Scientist: The target is a DUF3006 domain-containing protein from Bacillaceae: MKSDKYTIDRFEGNLVVLLLREDESIEKVIPEEQLGSSYREGDILEISFDEYGGVKRADYLKDETETAREKARNLLNKLKDK

The starting antibody Fv, numbered sequentially along each chain, is: VH: QVQLQESGPGLVKPSETLSLTCTVSGGSVSEGNVQWGWIRQPPGKGLEWIGSINYKGIAAYNPSLKSRVTISVDTSKNQFSLKMNSMTAADTAVYYCARFSPVPIDVSFGFYVRVILYWGQGTLVTVSS VL: QSALTQPPSVSGAPGQRVAISCTGSSADIGRGRTWHWYQQLPRTAPKLLIYGNNKRLSGVPDRFSGSQSGTSASLVITGLQPEDEADYFCQSRVRGIGLRVFGTGTKVTVL

Modelled complex:
């Protein structure tokens, strides 16, 4: 039962694009309905998949999401000054 | 065999707006899970990502340029475009349009990376006062 | 300009080995990240060479190889040939904001 952390990057129709939290160059696309709840861009989830690629469990990581949003905001501010 | 071709003026006056169009042939701008974007290269220098857009209009931009850049898509003409306001001499560069494609790195787990497989030939834009 | 740092040039005789480094300038660029490499022949657009750190695009000779360690990546050309004379750019993504960043570029000269 293996899980990893994912960032929701965007929604494209009935699909959601996930980024692997450890390396956001890596993308995974799943049907939105597999998440079982409404989420928004930038939310960080811990997701486990079954052997057929379906979502077995998805947990919202509130503290990590808030921290990541703050870090992203700070980095964006630094890059705008360049 | 997708092909991309930039079109637009080669000369822009300082403070004016650059407008470039990329025409796509051999494929469709409406293709799912693909992004269309712009990259520039000052003469003799490196590459700078400007931004990208998908056919539904979801765009991402380089933060250093975001305040003056708009990328749009016209599915009826099979084109996408770049507008960049307030041009200066520092914006002189070859501008490339590009197709950002998903390429699998783990097929069984469905992991992809996003790379540029198709580039336009590039168009030089000079900003001259 | 914020960019991934590469040496401006490297050179080698035909048949020799050259290596091009690419180093991120902050902890959020390049550390444990996936790297891609593009080749740009004179007066042409760049072309993808290596993706996913070490995977060659179809048609790329096996004398090209890539690796990464920490915040750095490396492109190695063994058996250097005259047609390898080009500019080479690494590329990665900044975590958390989706910014795509290219390296400063390395000119490979075949002596």
């Amino acid at each position: 039962m293996k899980s990893d952390k994912y960032t929701i990057d965007r929604f494209e129709g009935n699909l959601v694009v996930l980024l692997l939290r450890e390396d956001e160059s890596i993308e995974k696309v799943i049907p939105e309905e597999q998440l079982g709840s409404s989420y928004r861009e930038g939310d960080i989830l811990e997701i486990s998949f079954d052997e057929y690629g379906g979502v077995k469990r998805a947990d919202y990581l509130k503290d990590e999401t808030e921290t990541a949003r703050e870090k992203a905001r700070n980095l964006l501010n630094k890059l705008k000054d360049k | 065999q997708v092909q991309l071709q930039e079109s637009g003026p080669g000369l822009v006056k300082p403070s004016e707006t650059l407008s470039l169009t990329c025409t796509v042939s051999g494929g469709s701008v409406s293709e799912g899970n693909v992004q269309w974007g712009w990259i520039r290269q000052p003469p003799g220098k490196g590459l700078e990502w400007i931004g990208s857009i998908n056919y539904k209009g979801i765009a991402a931009y380089n933060p250093s340029l975001k305040s003056r850049v708009t990328i749009s898509v016209d599915t009826s003409k099979n084109q996408f475009s770049l507008k960049m306001n307030s041009m200066t001499a520092a914006d002189t560069a070859v501008y490339y349009c590009a197709r950002f494609s998903p390429v699998p790195i783990d097929v069984s787990f469905g992991f992809y990376v996003r790379v540029i497989l198709y580039w336009g030939q590039g168009t030089l834009v000079t900003v001259s006062s | 300009q914020s960019a991934l740092t590469q040496p401006p040039s490297v050179s080698g005789a035909p048949g020799q080995r050259v290596a091009i480094s690419c180093t991120g300038s902050s902890a959020d660029i390049g550390r444990g990240r996936t790297w891609h490499w593009y080749q740009q022949l004179p007066r042409t657009a760049p072309k993808l060479l290596i993706y996913g750190n070490n995977k060659r695009l179809s048609g790329v000779p096996d004398r090209f190889s890539g690796s990464q360690s920490g915040t750095s990546a490396s492109l190695v050309i063994t058996g250097l040939q005259p047609e390898d004379e080009a500019d080479y750019f690494c590329q990665s993504r900044v975590r958390g904001i989706g910014l795509r960043v290219f390296g400063t570029g390395t000119k490979v000269t075949v002596l």

All structures and binding effects here are computed, not measured.

What does H:N54S + H:F111R + L:L99M + L:R100V do?

Colleague: Predicted affinity falls sharply. In the starting design, H:N54 in CDR-H2 hydrogen-bonds to target E12, and H:F111 in CDR-H3 rests against target L20, I26 and K28. In CDR-L3, L:L99 grazes target L79 and L:R100 has no stable contact. Arginine may suit the phenylalanine's largely nonpolar patch poorly, but the variant cannot be placed reliably. The starting design remains the current lead.

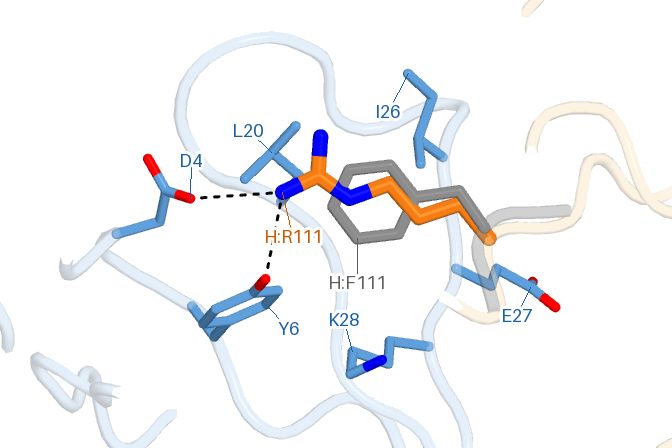
H:F111R near target L20, I26 and K28, with the old side chain gray, the new one orange and target residues blue. The close-ups each come from a single predicted structure, whose polar contacts are dashed; the description keeps to bonds found in a majority of the models.

Scientist: How about H:N54E + L:I97F?

Colleague: It is predicted to bind far worse. H:E54 loses the hydrogen bond to target E12, plausibly because the two acids repel. In CDR-L3, L:I97 lies against target helix residues A72, L75 and L76, whereas the bulkier phenylalanine meets L75, L76 and L79.

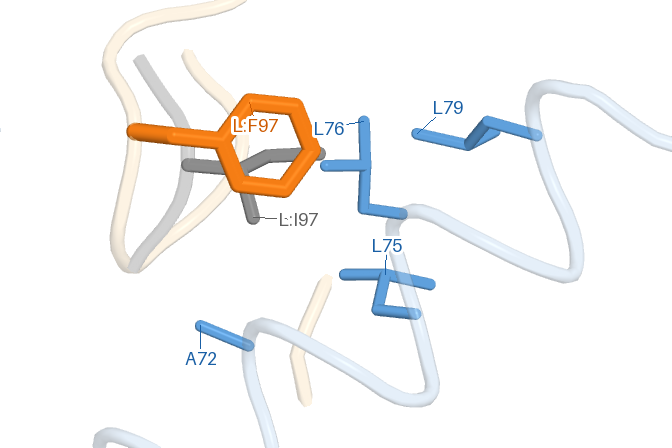
L:I97F beside target A72, L75, L76 and L79.

Scientist: And L:R95K + L:I97L, both in CDR-L3?

Colleague: Computed binding goes down steeply. L:K95 keeps contact with target E24 but stops packing against target R21, while staying near its positive charge. L:L97 touches the same helix residues as isoleucine. Elsewhere, H:N54 loses its bond to target E12.

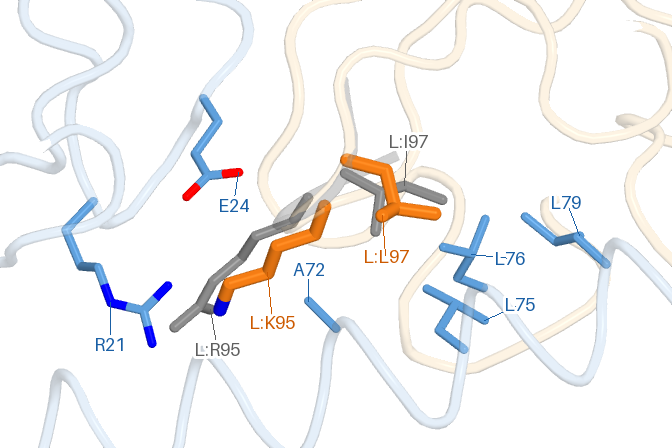
L:R95K + L:I97L with target R21, E24, A72, L75 and L76.

Scientist: What comes of H:K56Y + H:Y112S + L:R33S + L:I97H?

Colleague: It is far less likely to bind, by the model. In the current lead, H:K56 in CDR-H2 brushes target G13, H:Y112 in CDR-H3 pairs backbones with target E27, and L:R33 in CDR-L1 contacts target E22 and D23. A polar histidine replacing L:I97 may suit the target's helix leucines poorly, but there is no dependable structure to show it.

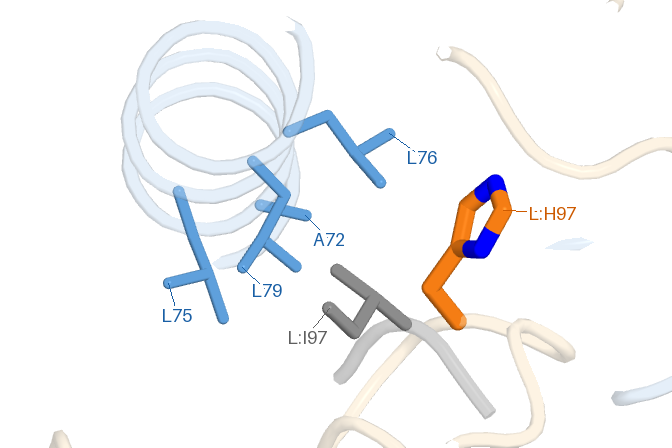
L:I97H with target A72, L75, L76 and L79.

Scientist: What about L:T34Y + L:I97L?

Colleague: That step is predicted to be very harmful. L:T34 in CDR-L1 hydrogen-bonds to target D23 through both backbone and side chain. Tyrosine might crowd that loop, but the model finds no convincing arrangement, and the leucine facing the target helix could also be responsible.

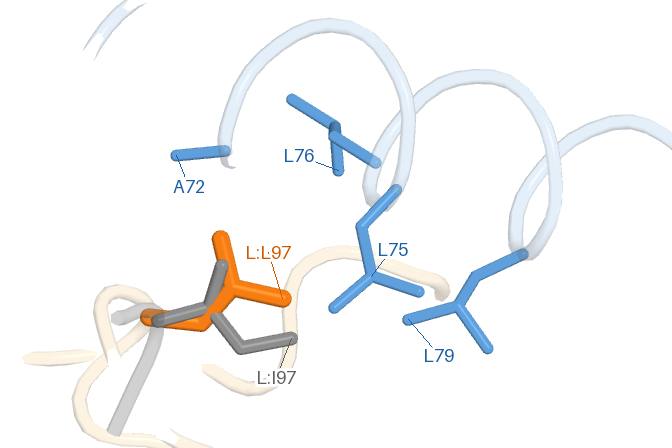
L:I97L near target A72, L75, L76 and L79.

Scientist: And H:F111Q + L:T34S?

Colleague: Predicted affinity falls a long way. H:Q111 keeps target I26 but gives up L20 and K28, and L:S34 trades the bonds to target D23 for a backbone bond to S25. The salt bridge from L:R93 to target D9 also goes, as does the bond from H:N54 to target E12.

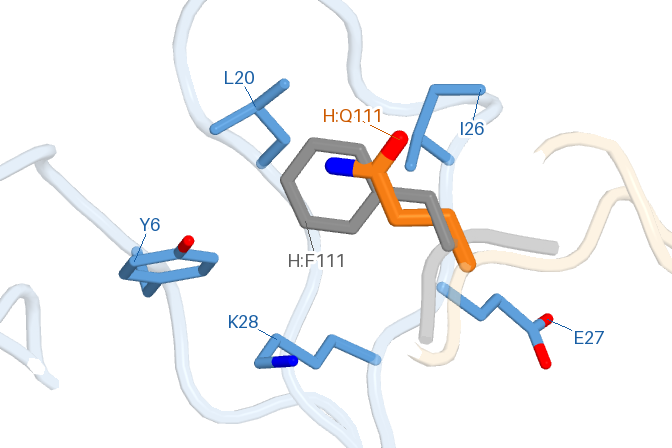
H:F111Q among target Y6, L20, I26, E27 and K28.

Scientist: How does H:R114Y + L:T34R fare?

Colleague: It is predicted to bind much worse. Tyrosine cannot keep the salt bridge from H:R114 in CDR-H3 to target E27, and a long arginine replaces the threonine bonded to target D23. The modelled complex is too uncertain to reveal new contacts.

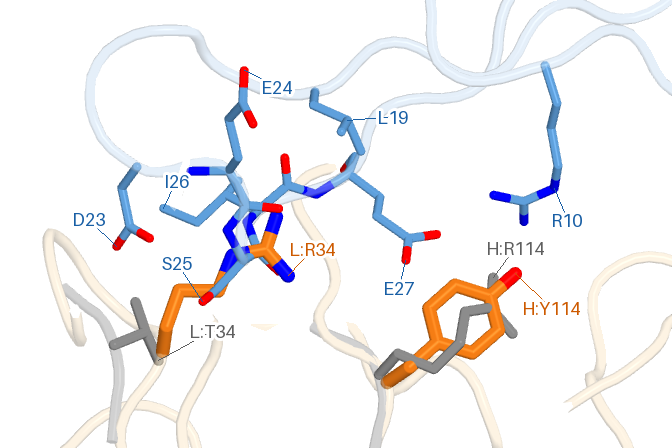
H:R114Y + L:T34R laid onto the earlier design's pose, with target R10, D23, S25 and E27.

Scientist: What does H:G110F + L:R95K give?

Colleague: Computed binding goes down heavily. H:F110 in CDR-H3 only skims target E27 and K28, as glycine does. L:K95 again loses packing against target R21. Target E12 gains a bond from the H:N33 backbone but loses the one from H:N54.

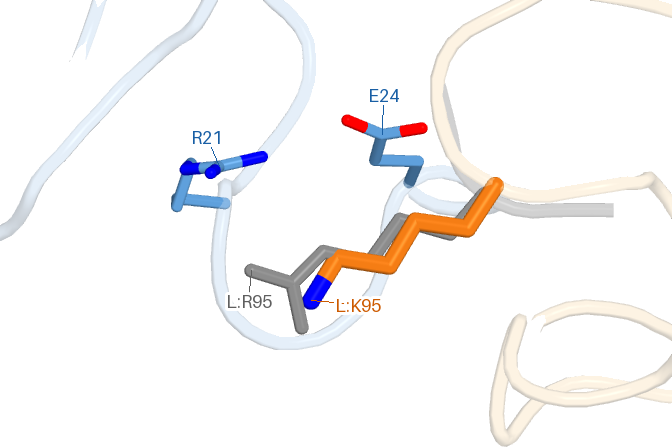
L:R95K beside target R21 and E24.

Scientist: And H:V107E + L:R31G?

Colleague: This is predicted to be helpful, and it becomes the current lead. Neither position, in CDR-H3 and CDR-L1 respectively, touches the target consistently before or after, so the contacts do not explain the gain.

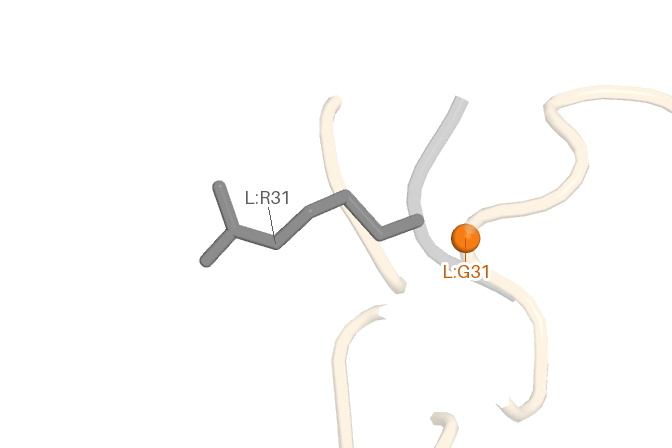
L:R31G, with no target residue close enough to draw.

Scientist: What about H:G32I + H:N33L in CDR-H1?

Colleague: Predicted affinity rises, and both changes join the current lead. Where asparagine only brushes the target, H:L33 packs against target E12, L15 and V29 and bonds to E12 through its backbone. H:I32 adds light touches on target E12 and L15, and H:Y55 now engages target E12 and G13. Covering this partly nonpolar patch probably helps.

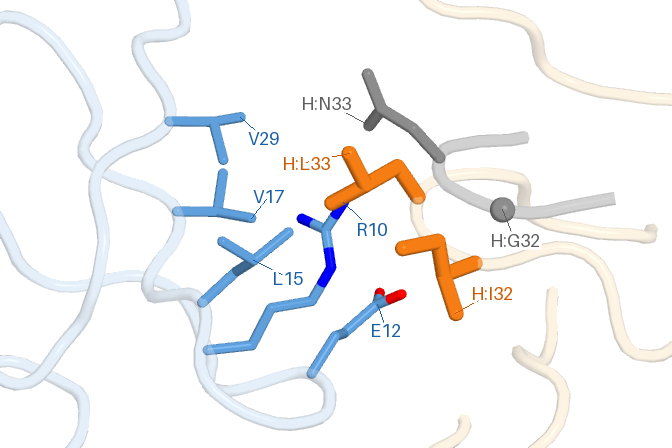
H:G32I + H:N33L with target R10, E12, L15, V17 and V29.

Scientist: And H:N54H + L:I97L?

Colleague: It is less likely to bind than the current lead, by the model. H:H54 keeps the hydrogen bond to target E12 and adds packing, but H:Y55 loses its hold on target E12 and G13, perhaps displaced by the ring. L:L97 retains the same helix partners.

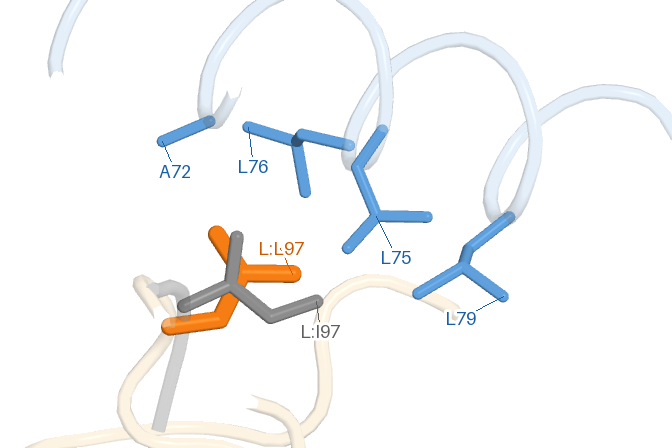
L:I97L against target A72, L75, L76 and L79.

Scientist: What happens with H:L33I + L:I29Q?

Colleague: The step is predicted to be harmless but no improvement, so the current lead stays. H:I33 keeps target E12 and V29, loses L15 and adds a backbone bond to R10. L:Q29 in CDR-L1 newly grazes target L75 and K78, and L:R93 gains a salt bridge to target E27.

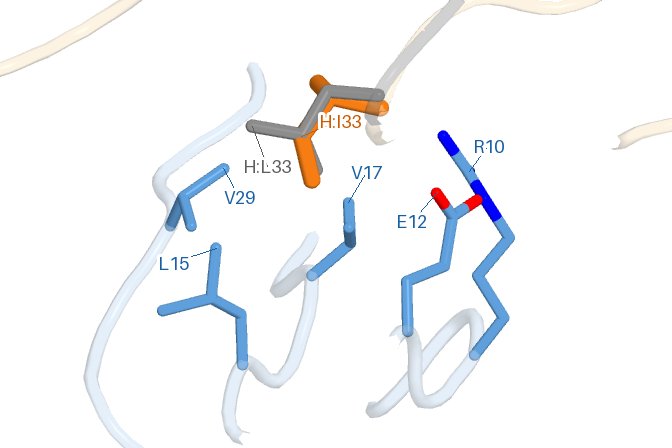
H:L33I near target R10, E12, L15 and V29.

Scientist: How about H:Y112F + L:R95M?

Colleague: Computed binding is about level, and neither change is kept. H:F112 preserves the backbone pairing with target E27 and packs along E27, K28 and V29, suggesting the hydroxyl is dispensable. L:M95 lies against target D23 and E24, shedding both a hydrogen bond and a like-charge approach to target R21, which may cancel out.

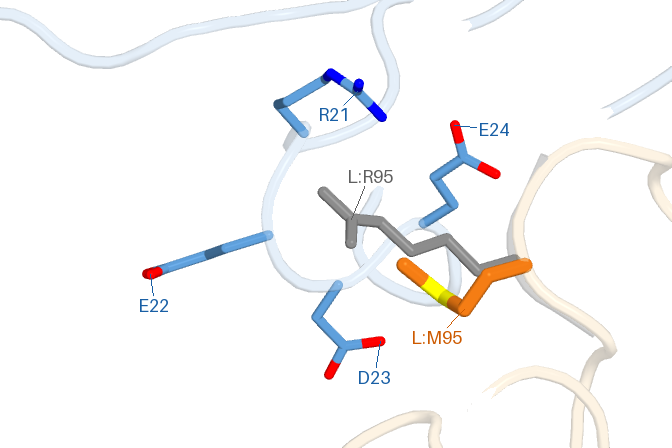
L:R95M with target R21, E22, D23 and E24.

Scientist: And H:I32R + H:L33K?

Colleague: That pair is predicted to bind worse. Neither new residue holds a contact, so the packing against target E12, L15 and V29 disappears, along with the H:Y55 contacts. Despite its glutamate, this patch seems to prefer nonpolar side chains to positive ones.

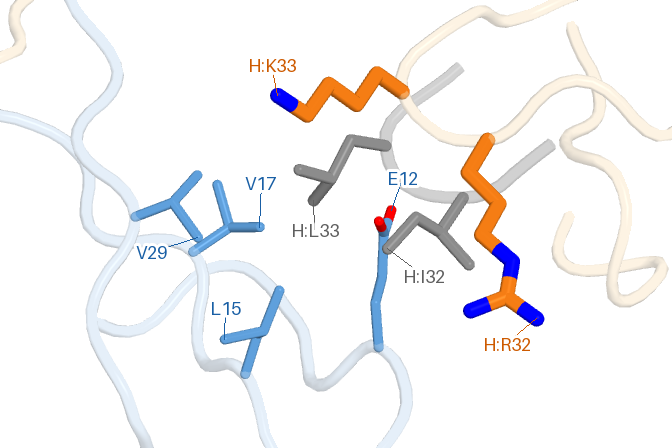
H:I32R + H:L33K near target E12, L15, V17 and V29.

Scientist: What does H:P102R + H:R114T + L:G32S + L:G96L do?

Colleague: Computed binding goes up, making this the current lead. H:R102 in CDR-H3, a position previously out of contact, takes over the salt bridge to target E27. H:T114 hydrogen-bonds to that glutamate and removes a positive charge near target R10. L:S32 in CDR-L1 adds bonds to target D23 and S25, while L:L96 in CDR-L3 keeps the backbone bond to target E24 and reaches K71 and A72. Any of these could contribute.

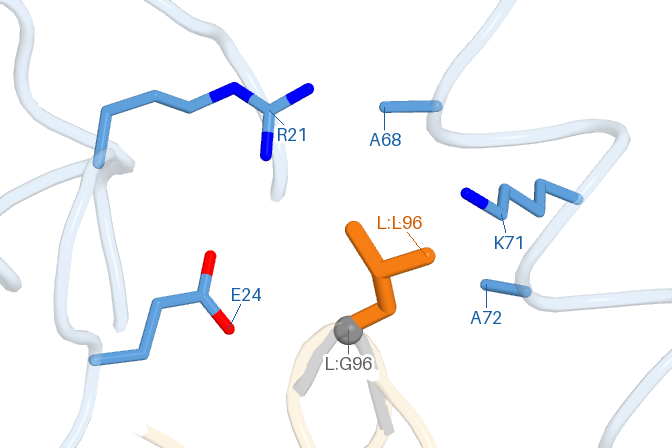
L:G96L with target E24, A68, K71 and A72.

Scientist: And H:T114L + L:I97G?

Colleague: Predicted affinity falls, so the current lead stands. H:L114 touches target E27 but loses the hydrogen bond. L:G97 has no side chain to cover target A72, L75 and L76, and merely brushes D9. The bonds from L:S32 to target D23 and S25 vanish too.

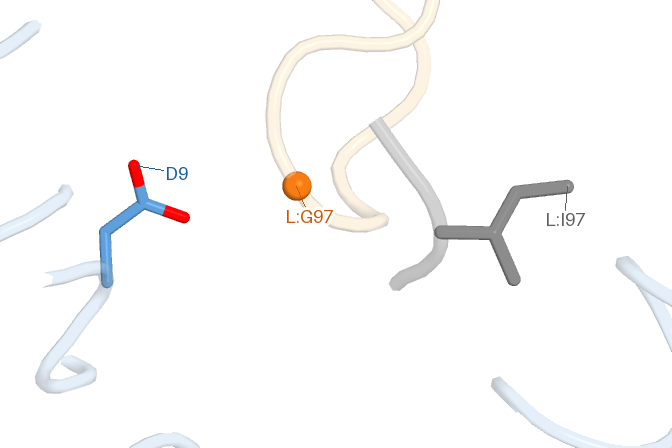
L:I97G near target D9, with the old binder laid onto the new pose.

Scientist: Which design is best overall?

Colleague: The one carrying H:G32I + H:N33L + H:P102R + H:V107E + H:R114T + L:R31G + L:G32S + L:G96L. It is predicted to bind far better than the start, with a confidently modelled interface: VH: QVQLQESGPGLVKPSETLSLTCTVSGGSVSEILVQWGWIRQPPGKGLEWIGSINYKGIAAYNPSLKSRVTISVDTSKNQFSLKMNSMTAADTAVYYCARFSRVPIDESFGFYVTVILYWGQGTLVTVSS VL: QSALTQPPSVSGAPGQRVAISCTGSSADIGGSRTWHWYQQLPRTAPKLLIYGNNKRLSGVPDRFSGSQSGTSASLVITGLQPEDEADYFCQSRVRLIGLRVFGTGTKVTVL

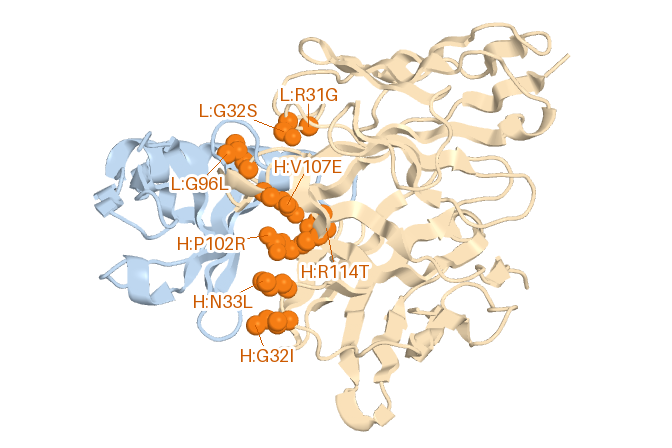
The final complex, with the target pale blue, the binder pale orange and side chains that differ from the start as orange spheres.

Scientist: So what does this target want from a binder?

Colleague: The predictions favor polar partners for its acids: H:R102 and H:T114 at target E27, L:R93 at target D9, H:N54 at target E12, and the small hydroxyls of L:S32 and L:T34 at target D23. They also favor nonpolar cover, with leucine or isoleucine at H:33 against target V29, H:F111 over target I26 and K28, and L:L96 and L:I97 along the target helix. Tyrosine or phenylalanine at H:112 maintains the backbone pairing with target E27.

They disfavor positive charges at H:32 and H:33 together, and every step replacing H:N54, H:F111, L:T34 or L:I97, or putting lysine at L:95, lowers computed binding. Since no change comes alone, these preferences are inferred from combinations.